Student: The target is a thioesterase from the Bacteroidota/Chlorobiota group: MQTYSKTFEVKWADMDPNRHMRHSVYNDYAAQTRVGMFSDFDLSITEIGRLGFGPVLFREETQFLREINLLETIRVTCALTTMRRDGSRWSFQHEIFKGGENSIKAAQINVDGAWLDLNCRKLGVPTPELQKVMNRFPKTSNYEWLPDKT

The starting antibody Fv is: VH: QVQLQQSGPRLVRPSQTLSLTCAISGDSVDSDSFYWSWIRQSPSRGLEWLGRTLEKGREDDDYAVSVKSRITVNPDTSRNQFTLQLNSVTPEDTALYYCAREVMDYSRKAFYLDYWGQGTLVTVSS VL: QSALTQPASVSGSPGQSITISCTGTSSDIGKKQFFSWYQQHPDKAPKVLLYEASRRASGVSSRFSGSKSGNTASLTISGLQAEDQADYHCSSRSYSTPPVFGGGTKLTVL

This is the structural model for those sequences.
């Protein structure tokens, strides 16, 4: 398995009144993991902005499989599921695990996104530099290239 | 038990293409868990990672800059092997060539070459 | 990725401890680097000893240990034995770059 992950201790502020993680918080941990992966691959928010781009999401899909309780430690993965060869469109999958050594999958999150060209404020094709780094991100076993733009 | 068995010519003339094959037993070349790489060793440059298999039709991101314009690494699922093709060789490509299994586990931060072939000494001369 | 600097040779007597250094360039400062170490006996392929600077690969003796400080990794061999006489190579990569190797260090056991 060639996937990226981060581990988090869940916060008191993440909980609903029943001491379960609120549904909106799952995506916050996914986004933190995605940003962390970009940063670890030398694509910090500052560097992406220097290249003239910003990420935007079109779609999030979350499957809630198990509740996450106060004081649990979670592991959140990040991997590409698809990308256009020029890097202009991409999708990531995140899986959230709990339970330490006996990991239990608690959620799956799929996101679809693209690059916003910050100078013209339209979706654009990233620089070759940005595309090259994205192509080095870990991929899911069912990864597929999106067709080229027609 | 993973084993890598190399084959290919020991003498290649300048300007020709060097082709080496690495046959895998105990694992699969299309494994989701590992990449398959070529490394060479010479007295002047020591060990030099050359590149790894281009899974899913990726571009040349998996090749060393020094050979990027001349190298191809291809998997062959039907024969459970992978090949090195190095074009336009010169005497400076004379080296001991190894194939190896590459561990790239981002979660465990495990990045290393755990199984190596026996090595093939390739001489490039006229 | 950038060149890795190792001493060309080191020596020690049986029972002693020795340390081999491996230093990346200043351009690697502040980047996450993942160091690994390989042992290579004459006429043999390299064998991985350590990864992530300090973690032993399967089957590797606890006499081999490693550490990292900044962009420098160190391999320490304690209780030096005659069979430790070999070449030792460090390797480094980051998340976004392929591995590079140091020039290697010849260890002589006297």
């Amino acid at each position: 398995m060639q996937t990226y992950s981060k581990t988090f201790e869940v916060k008191w502020a993440d909980m609903d009144p029943n001491r379960h993680m609120r549904h909106s918080v799952y995506n916050d941990y996914a986004a933190q993991t995605r940003v962390g992966m970009f940063s670890d691959f030398d694509l910090s928010i500052t560097e992406i902005g220097r290249l003239g781009f910003g990420p935007v999401l079109f779609r999030e899909e979350t499957q809630f499989l198990r509740e996450i309780n106060l004081l649990e430690t979670i592991r959140v993965t990040c991997a590409l599921t698809t990308m256009r060869r020029d890097g202009s469109r991409w999708s990531f999958q995140h899986e959230i695990f709990k339970g330490g050594e006996n990991s239990i999958k608690a959620a799956q999150i799929n996101v679809d996104g693209a690059w916003l060209d910050l100078n013209c404020r339209k979706l654009g094709v990233p620089t070759p530099e940005l595309q090259k780094v994205m192509n080095r991100f870990p991929k899911t076993s069912n990864y597929e290239w999106l067709p080229d733009k027609t | 038990q993973v084993q890598l068995q190399q084959s290919g010519p020991r003498l290649v003339r300048p300007s020709q293409t060097l082709s080496l094959t690495c046959a895998i037993s105990g694992d699969s070349v299309d494994s989701d868990s590992f990449y398959w790489s070529w490394i060479r060793q010479s007295p002047s440059r020591g060990l030099e990672w050359l590149g790894r298999t281009l899974e899913k039709g990726r571009e040349d991101d998996d090749y060393a800059v020094s050979v990027k314009s001349r190298i191809t690494v291809n998997p062959d699922t039907s024969r459970n092997q992978f090949t090195l093709q190095l074009n336009s060789v010169t005497p400076e490509d004379t080296a001991l060539y190894y194939c190896a299994r590459e561990v790239m586990d981002y979660s465990r931060k495990a990045f290393y070459l755990d199984y190596w072939g026996q090595g093939t000494l390739v001489t490039v001369s006229s | 990725q950038s060149a890795l600097t190792q001493p060309a040779s080191v020596s020690g007597s049986p029972g002693q401890s020795i340390t081999i250094s491996c230093t990346g360039t200043s351009s690697d400062i502040g980047k996450k680097q993942f160091f690994s170490w390989y042992q290579q006996h004459p006429d043999k392929a390299p064998k991985v000893l350590l990864y992530e600077a300090s973690r032993r690969a399967s089957g590797v003796s606890s006499r081999f240990s490693g550490s990292k400080s900044g962009n420098t990794a160190s391999l320490t061999i304690s209780g030096l034995q005659a069979e430790d006489q070999a070449d030792y190579h460090c390797s480094s990569r980051s998340y976004s770059t392929p591995p590079v190797f140091g020039g290697g260090t010849k260890l002589t056991v006297l």

Where do they meet?

Tutor: Around the target's N-terminus, a helix bearing Asp40 and Phe41, and the stretch from Lys132 to Trp145. Binder residues carry VH or VL, numbered sequentially along each chain; unmarked residues are the target's. All structures and binding outcomes here are predictions, not measurements.

Student: VL Ser96 touches Phe41 and hydrogen-bonds to Asp42. How does VL Ser96Ile alter the interaction?

Tutor: It is predicted to be about the same, so serine stays. Isoleucine rests against Asp42, Val133 and Arg136, perhaps offsetting the lost hydrogen bond with packing.

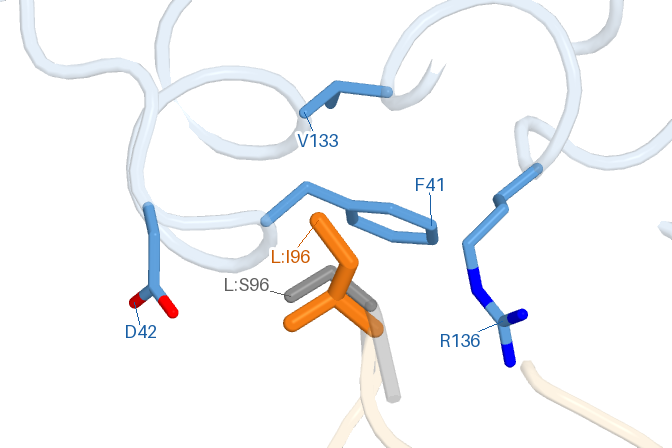
VL Ser96Ile, old side chain gray and new orange, with target Phe41, Asp42, Val133 and Arg136 in blue. Here and below, any dashes link polar atoms that lie close in one sampled model; only those that persist from model to model count as bonds in the text.

Student: VH Tyr106 lies against Tyr4, Phe41 and Pro138; VL Arg55 has no steady contact. Should VH Tyr106Arg + VL Arg55Lys increase affinity?

Tutor: No; a large decrease is expected, and no reliable pose emerges. A charge probably suits that hydrophobic patch poorly, though neither change is isolated.

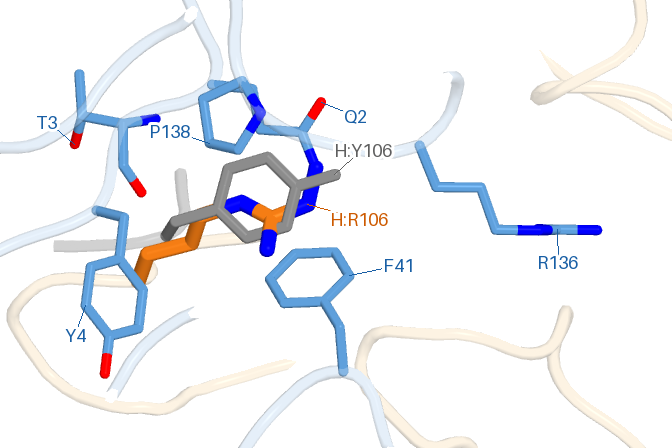
VH Tyr106Arg with target Tyr4, Phe41 and Pro138.

Student: Is VH Lys56Leu + Asp61Ser + Tyr106Ala + VL Tyr95Phe stronger, weaker or unchanged? VH Lys56 and VH Asp61 graze Ser141 and Lys132 respectively; both tyrosines touch Tyr4 and Phe41.

Tutor: Much weaker, by prediction, again without a trustworthy pose. Losing the ring at VH 106 is the shared suspect, but the other changes may contribute.

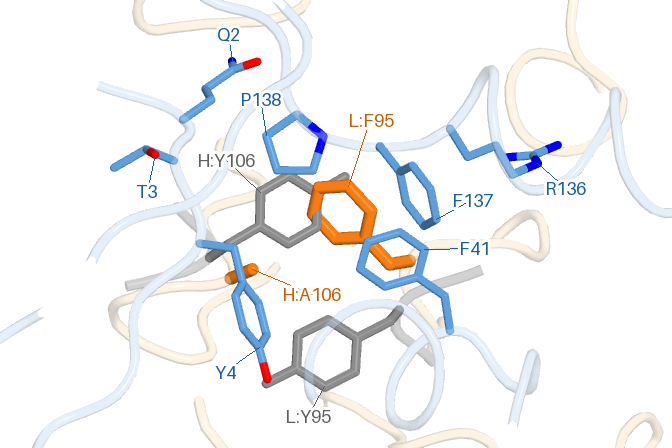
VH Tyr106Ala + VL Tyr95Phe, laid onto the earlier pose, with target Tyr4, Phe41 and Pro138.

Student: VH Gly57, in CDR-H2, only brushes Trp145. What does VH Gly57Tyr do to the interaction?

Tutor: The predicted interaction is enhanced, making this the current lead. The ring lies against Lys139 and Tyr143, probably covering surface that glycine cannot reach. Nearby, VH Glu59 now meets Asn135 and Trp145, and VH Asp60 meets Arg136.

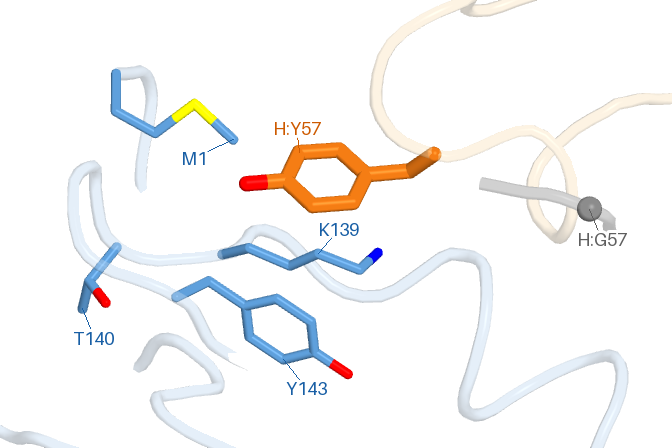
VH Gly57Tyr, with the old binder laid onto the new pose, beside target Lys139 and Tyr143.

Student: In this lead VH Ser33 has no steady partner, while VL Ser96 still meets Phe41, Asp42 and Arg136. Is VH Ser33Asp + VL Ser96Ile expected to raise affinity?

Tutor: Yes, an increase is expected, and both carry forward. The aspartate hydrogen-bonds to Met1's backbone, isoleucine covers Phe41, Asp42 and Arg136, and VH Asp60 gains a salt bridge to Arg136. Isoleucine alone makes little difference in the starting design, so the aspartate or the combination may be responsible.

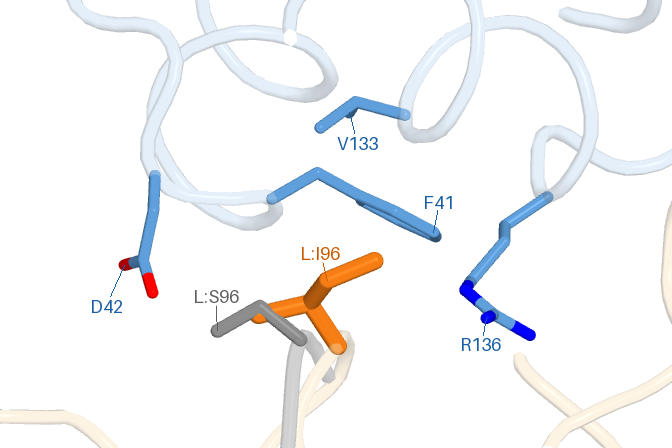
VL Ser96Ile with target Phe41, Asp42 and Arg136.

Student: How would you class VH Tyr57Gly + Glu59Asp + Ser107Glu + VL Ile96Ser? Besides the contacts just described, VH Glu59 pairs with Arg85, and VH Ser107 bonds backbone to backbone with Thr3.

Tutor: As a much weaker binder in the prediction. The pose shifts, and although VH Glu107 reaches Ser5 and Arg75, the three shortened residues lose most of their packing and VH Asp60 loses its salt bridge. Together, those losses probably outweigh the gains.

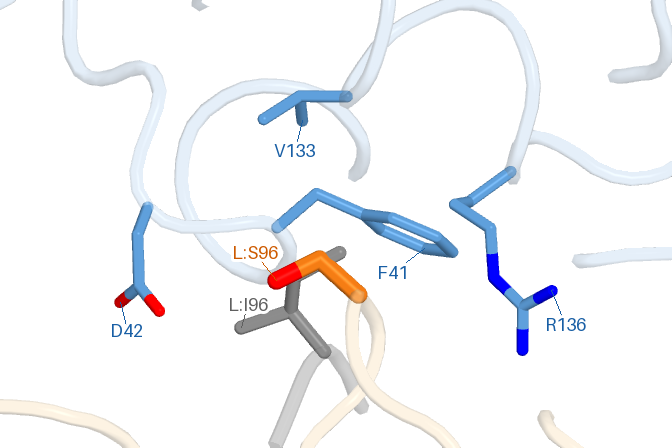
VL Ile96Ser with target Phe41, Asp42, Val133 and Arg136.

Student: VH Met104, in CDR-H3, hardly reaches Gln2. How does VH Met104Leu affect the interaction?

Tutor: It leaves the modelled interaction essentially unaltered, and the current lead stands. Leucine's backbone bonds to Gln2 and VH Ser107 bonds to Ser5; the contacts don't explain why no benefit follows.

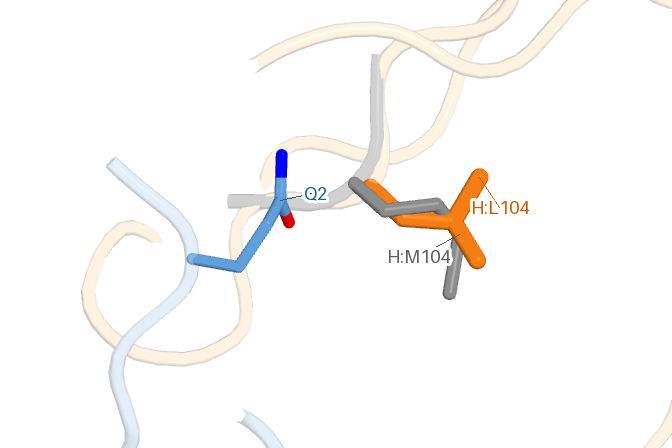
VH Met104Leu with target Gln2.

Student: VH Asp60 pairs with Arg136, and VL Tyr95 rests on Tyr4, Asp40 and Phe41. Should VH Asp60Gln + VL Tyr95Arg increase affinity?

Tutor: No; a steep drop is expected, with no dependable pose. Removing an acid beside Arg136 and replacing a ring with a charge beside Phe41 could each hurt.

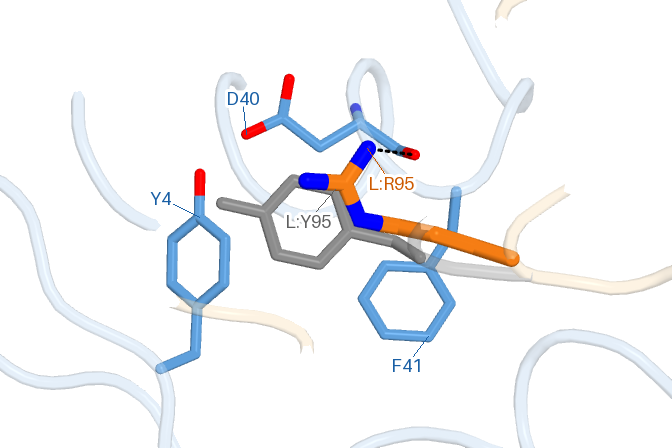
VL Tyr95Arg with target Tyr4, Asp40 and Phe41.

Student: Where does VH Asp32Lys + Leu54Ala + Asp61Ser + Ser107Tyr fall? VH Asp32 grazes Met1, VH Leu54 lacks steady contacts, and the other two use their backbones to bond to Arg136 and Thr3 respectively.

Tutor: Among the predicted weaker binders. VH Lys32 touches Ser141, and VH Tyr107 trades Thr3 for Thr7 and Arg75. VH Ser61 keeps its bond, but Arg136 loses its salt bridge with VH Asp60 and its packing with VH Asp62, which may explain the decline.

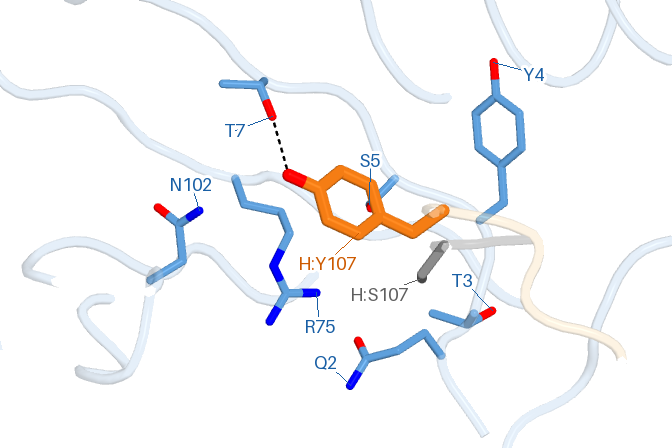
VH Ser107Tyr with target Thr3, Thr7 and Arg75.

Student: How does VH Asp32Glu + Leu54Tyr + Glu59Leu + Tyr106Asn alter things? The first two positions touch little; VH Glu59 meets Arg85, Asn135 and Trp145, and VH Tyr106 its hydrophobic patch.

Tutor: The computed interaction is diminished. Leucine keeps the packing but cannot pair with Arg85. Asparagine keeps Tyr4 and bonds through its backbone to Thr3, but loses Phe41 and Pro138. That again suggests the ring matters, without isolating it.

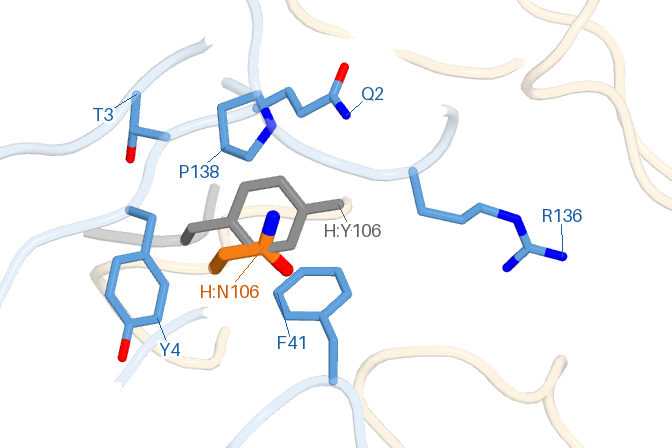
VH Tyr106Asn with target Thr3, Tyr4, Phe41 and Pro138.

Student: VH Phe34 makes no lasting contact, and VH Met104 skims Gln2. Would VH Phe34Tyr + Met104Leu raise affinity?

Tutor: No; little change is expected, so neither is kept. VH Ser107 gains a bond to Ser5, but both changed residues remain peripheral, which probably limits their effect.

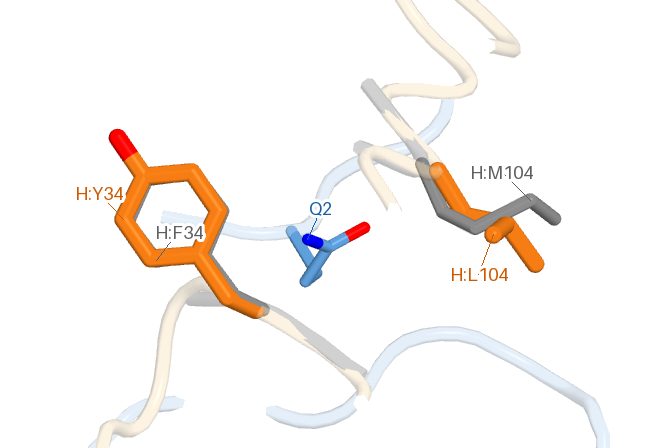
VH Phe34Tyr + Met104Leu with target Gln2.

Student: Is VH Asp32Asn + Met104Leu + Asp105Gln + Ser107Asn stronger, weaker or unchanged? The first position brushes Met1, the next two brush Gln2, and VH Ser107 holds Thr3's backbone.

Tutor: Stronger, as predicted, and this variant becomes the current lead. VH Asn107 hydrogen-bonds to Thr3 and Ser5 and leans on Tyr4, while the backbones of VH Asn32 and VH Leu104 bond to Met1 and Gln2 respectively. VH Tyr106 gives up Tyr4 but bonds to Gln2 and Arg136. An amide both donates and accepts hydrogen bonds, which plausibly suits this polar stretch, but the credit belongs to the set.

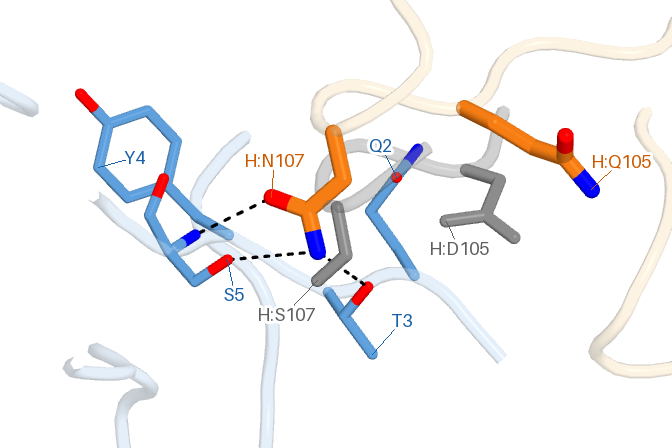
VH Asp105Gln + Ser107Asn with target Gln2, Thr3, Tyr4 and Ser5.

Student: VH Asn32 now holds Met1, and VH Glu59 meets Asn135, Arg136 and Trp145. Should VH Asn32Asp + Glu59Gln increase affinity?

Tutor: No; about the same affinity is expected, and the current lead stays. Aspartate touches Met1 without the backbone bond, while glutamine adds Lys139 and a hydrogen bond to Tyr143. Loss and gain may cancel.

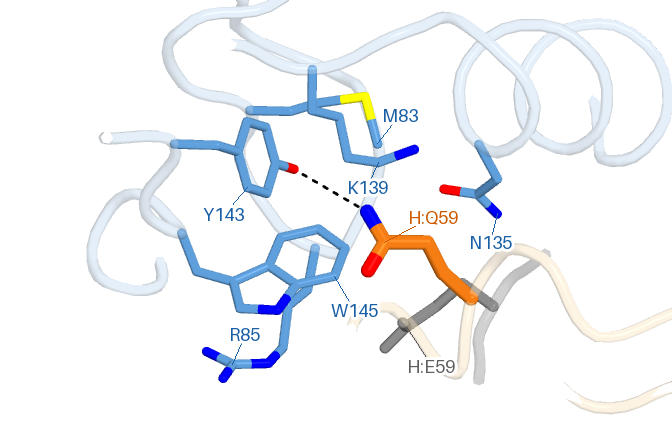
VH Glu59Gln with target Asn135, Lys139, Tyr143 and Trp145.

Student: How would you class VH Tyr57Gly + Glu59Asp + Asn107Asp + VL Ile96Thr? In order, the old residues' partners include Tyr143, Trp145, Ser5 and Val133.

Tutor: As a predicted weaker binder, with a shifted pose. VH Asp107 still bonds to Thr3 and VL Thr96 bonds to Asp42, but VH 57 and VH 59 lose nearly all contact. Both variants that shorten this pair fare worse, suggesting that reach matters there.

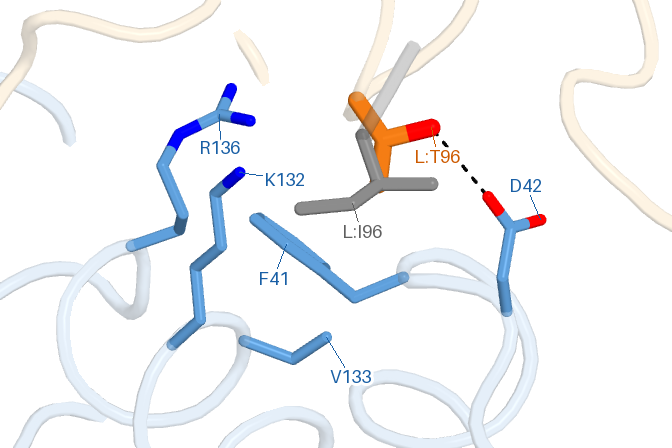
VL Ile96Thr with target Phe41, Asp42, Val133 and Arg136.

Student: Which design comes out best overall?

Tutor: The one with VH Asp32Asn + Ser33Asp + Gly57Tyr + Met104Leu + Asp105Gln + Ser107Asn + VL Ser96Ile. It is predicted to bind far better than the start, with a confidently modelled interface: VH: QVQLQQSGPRLVRPSQTLSLTCAISGDSVDSNDFYWSWIRQSPSRGLEWLGRTLEKYREDDDYAVSVKSRITVNPDTSRNQFTLQLNSVTPEDTALYYCAREVLQYNRKAFYLDYWGQGTLVTVSS VL: QSALTQPASVSGSPGQSITISCTGTSSDIGKKQFFSWYQQHPDKAPKVLLYEASRRASGVSSRFSGSKSGNTASLTISGLQAEDQADYHCSSRSYITPPVFGGGTKLTVL

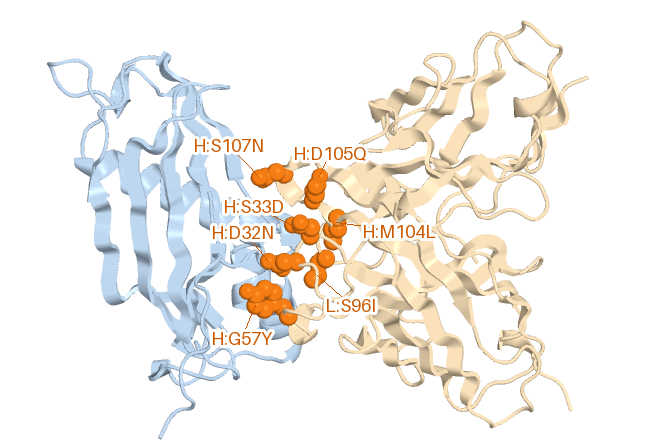
The final complex, target pale blue and binder pale orange, with side chains that differ from the start as orange spheres.

Student: So what does this target want from a binder?

Tutor: The predictions favor tyrosines at VH 106 and VL 95 against Phe41, with isoleucine at VL 96 fitting alongside. They favor tyrosine at VH 57 against Lys139 and Tyr143, the only gain traced to a single change, and glutamate or glutamine at VH 59 to reach Asn135 and Trp145. Acids at VH 60 and VH 62 pair with Arg136, while small polar residues at VH 32, 33 and 107 hydrogen-bond along the target's N-terminal stretch.

On the evidence of combined changes, they disfavor replacing the rings beside Phe41 with charged or small residues, shortening VH 57 and 59 together, losing the salt bridge from VH Asp60, and putting glutamate or tyrosine at VH 107.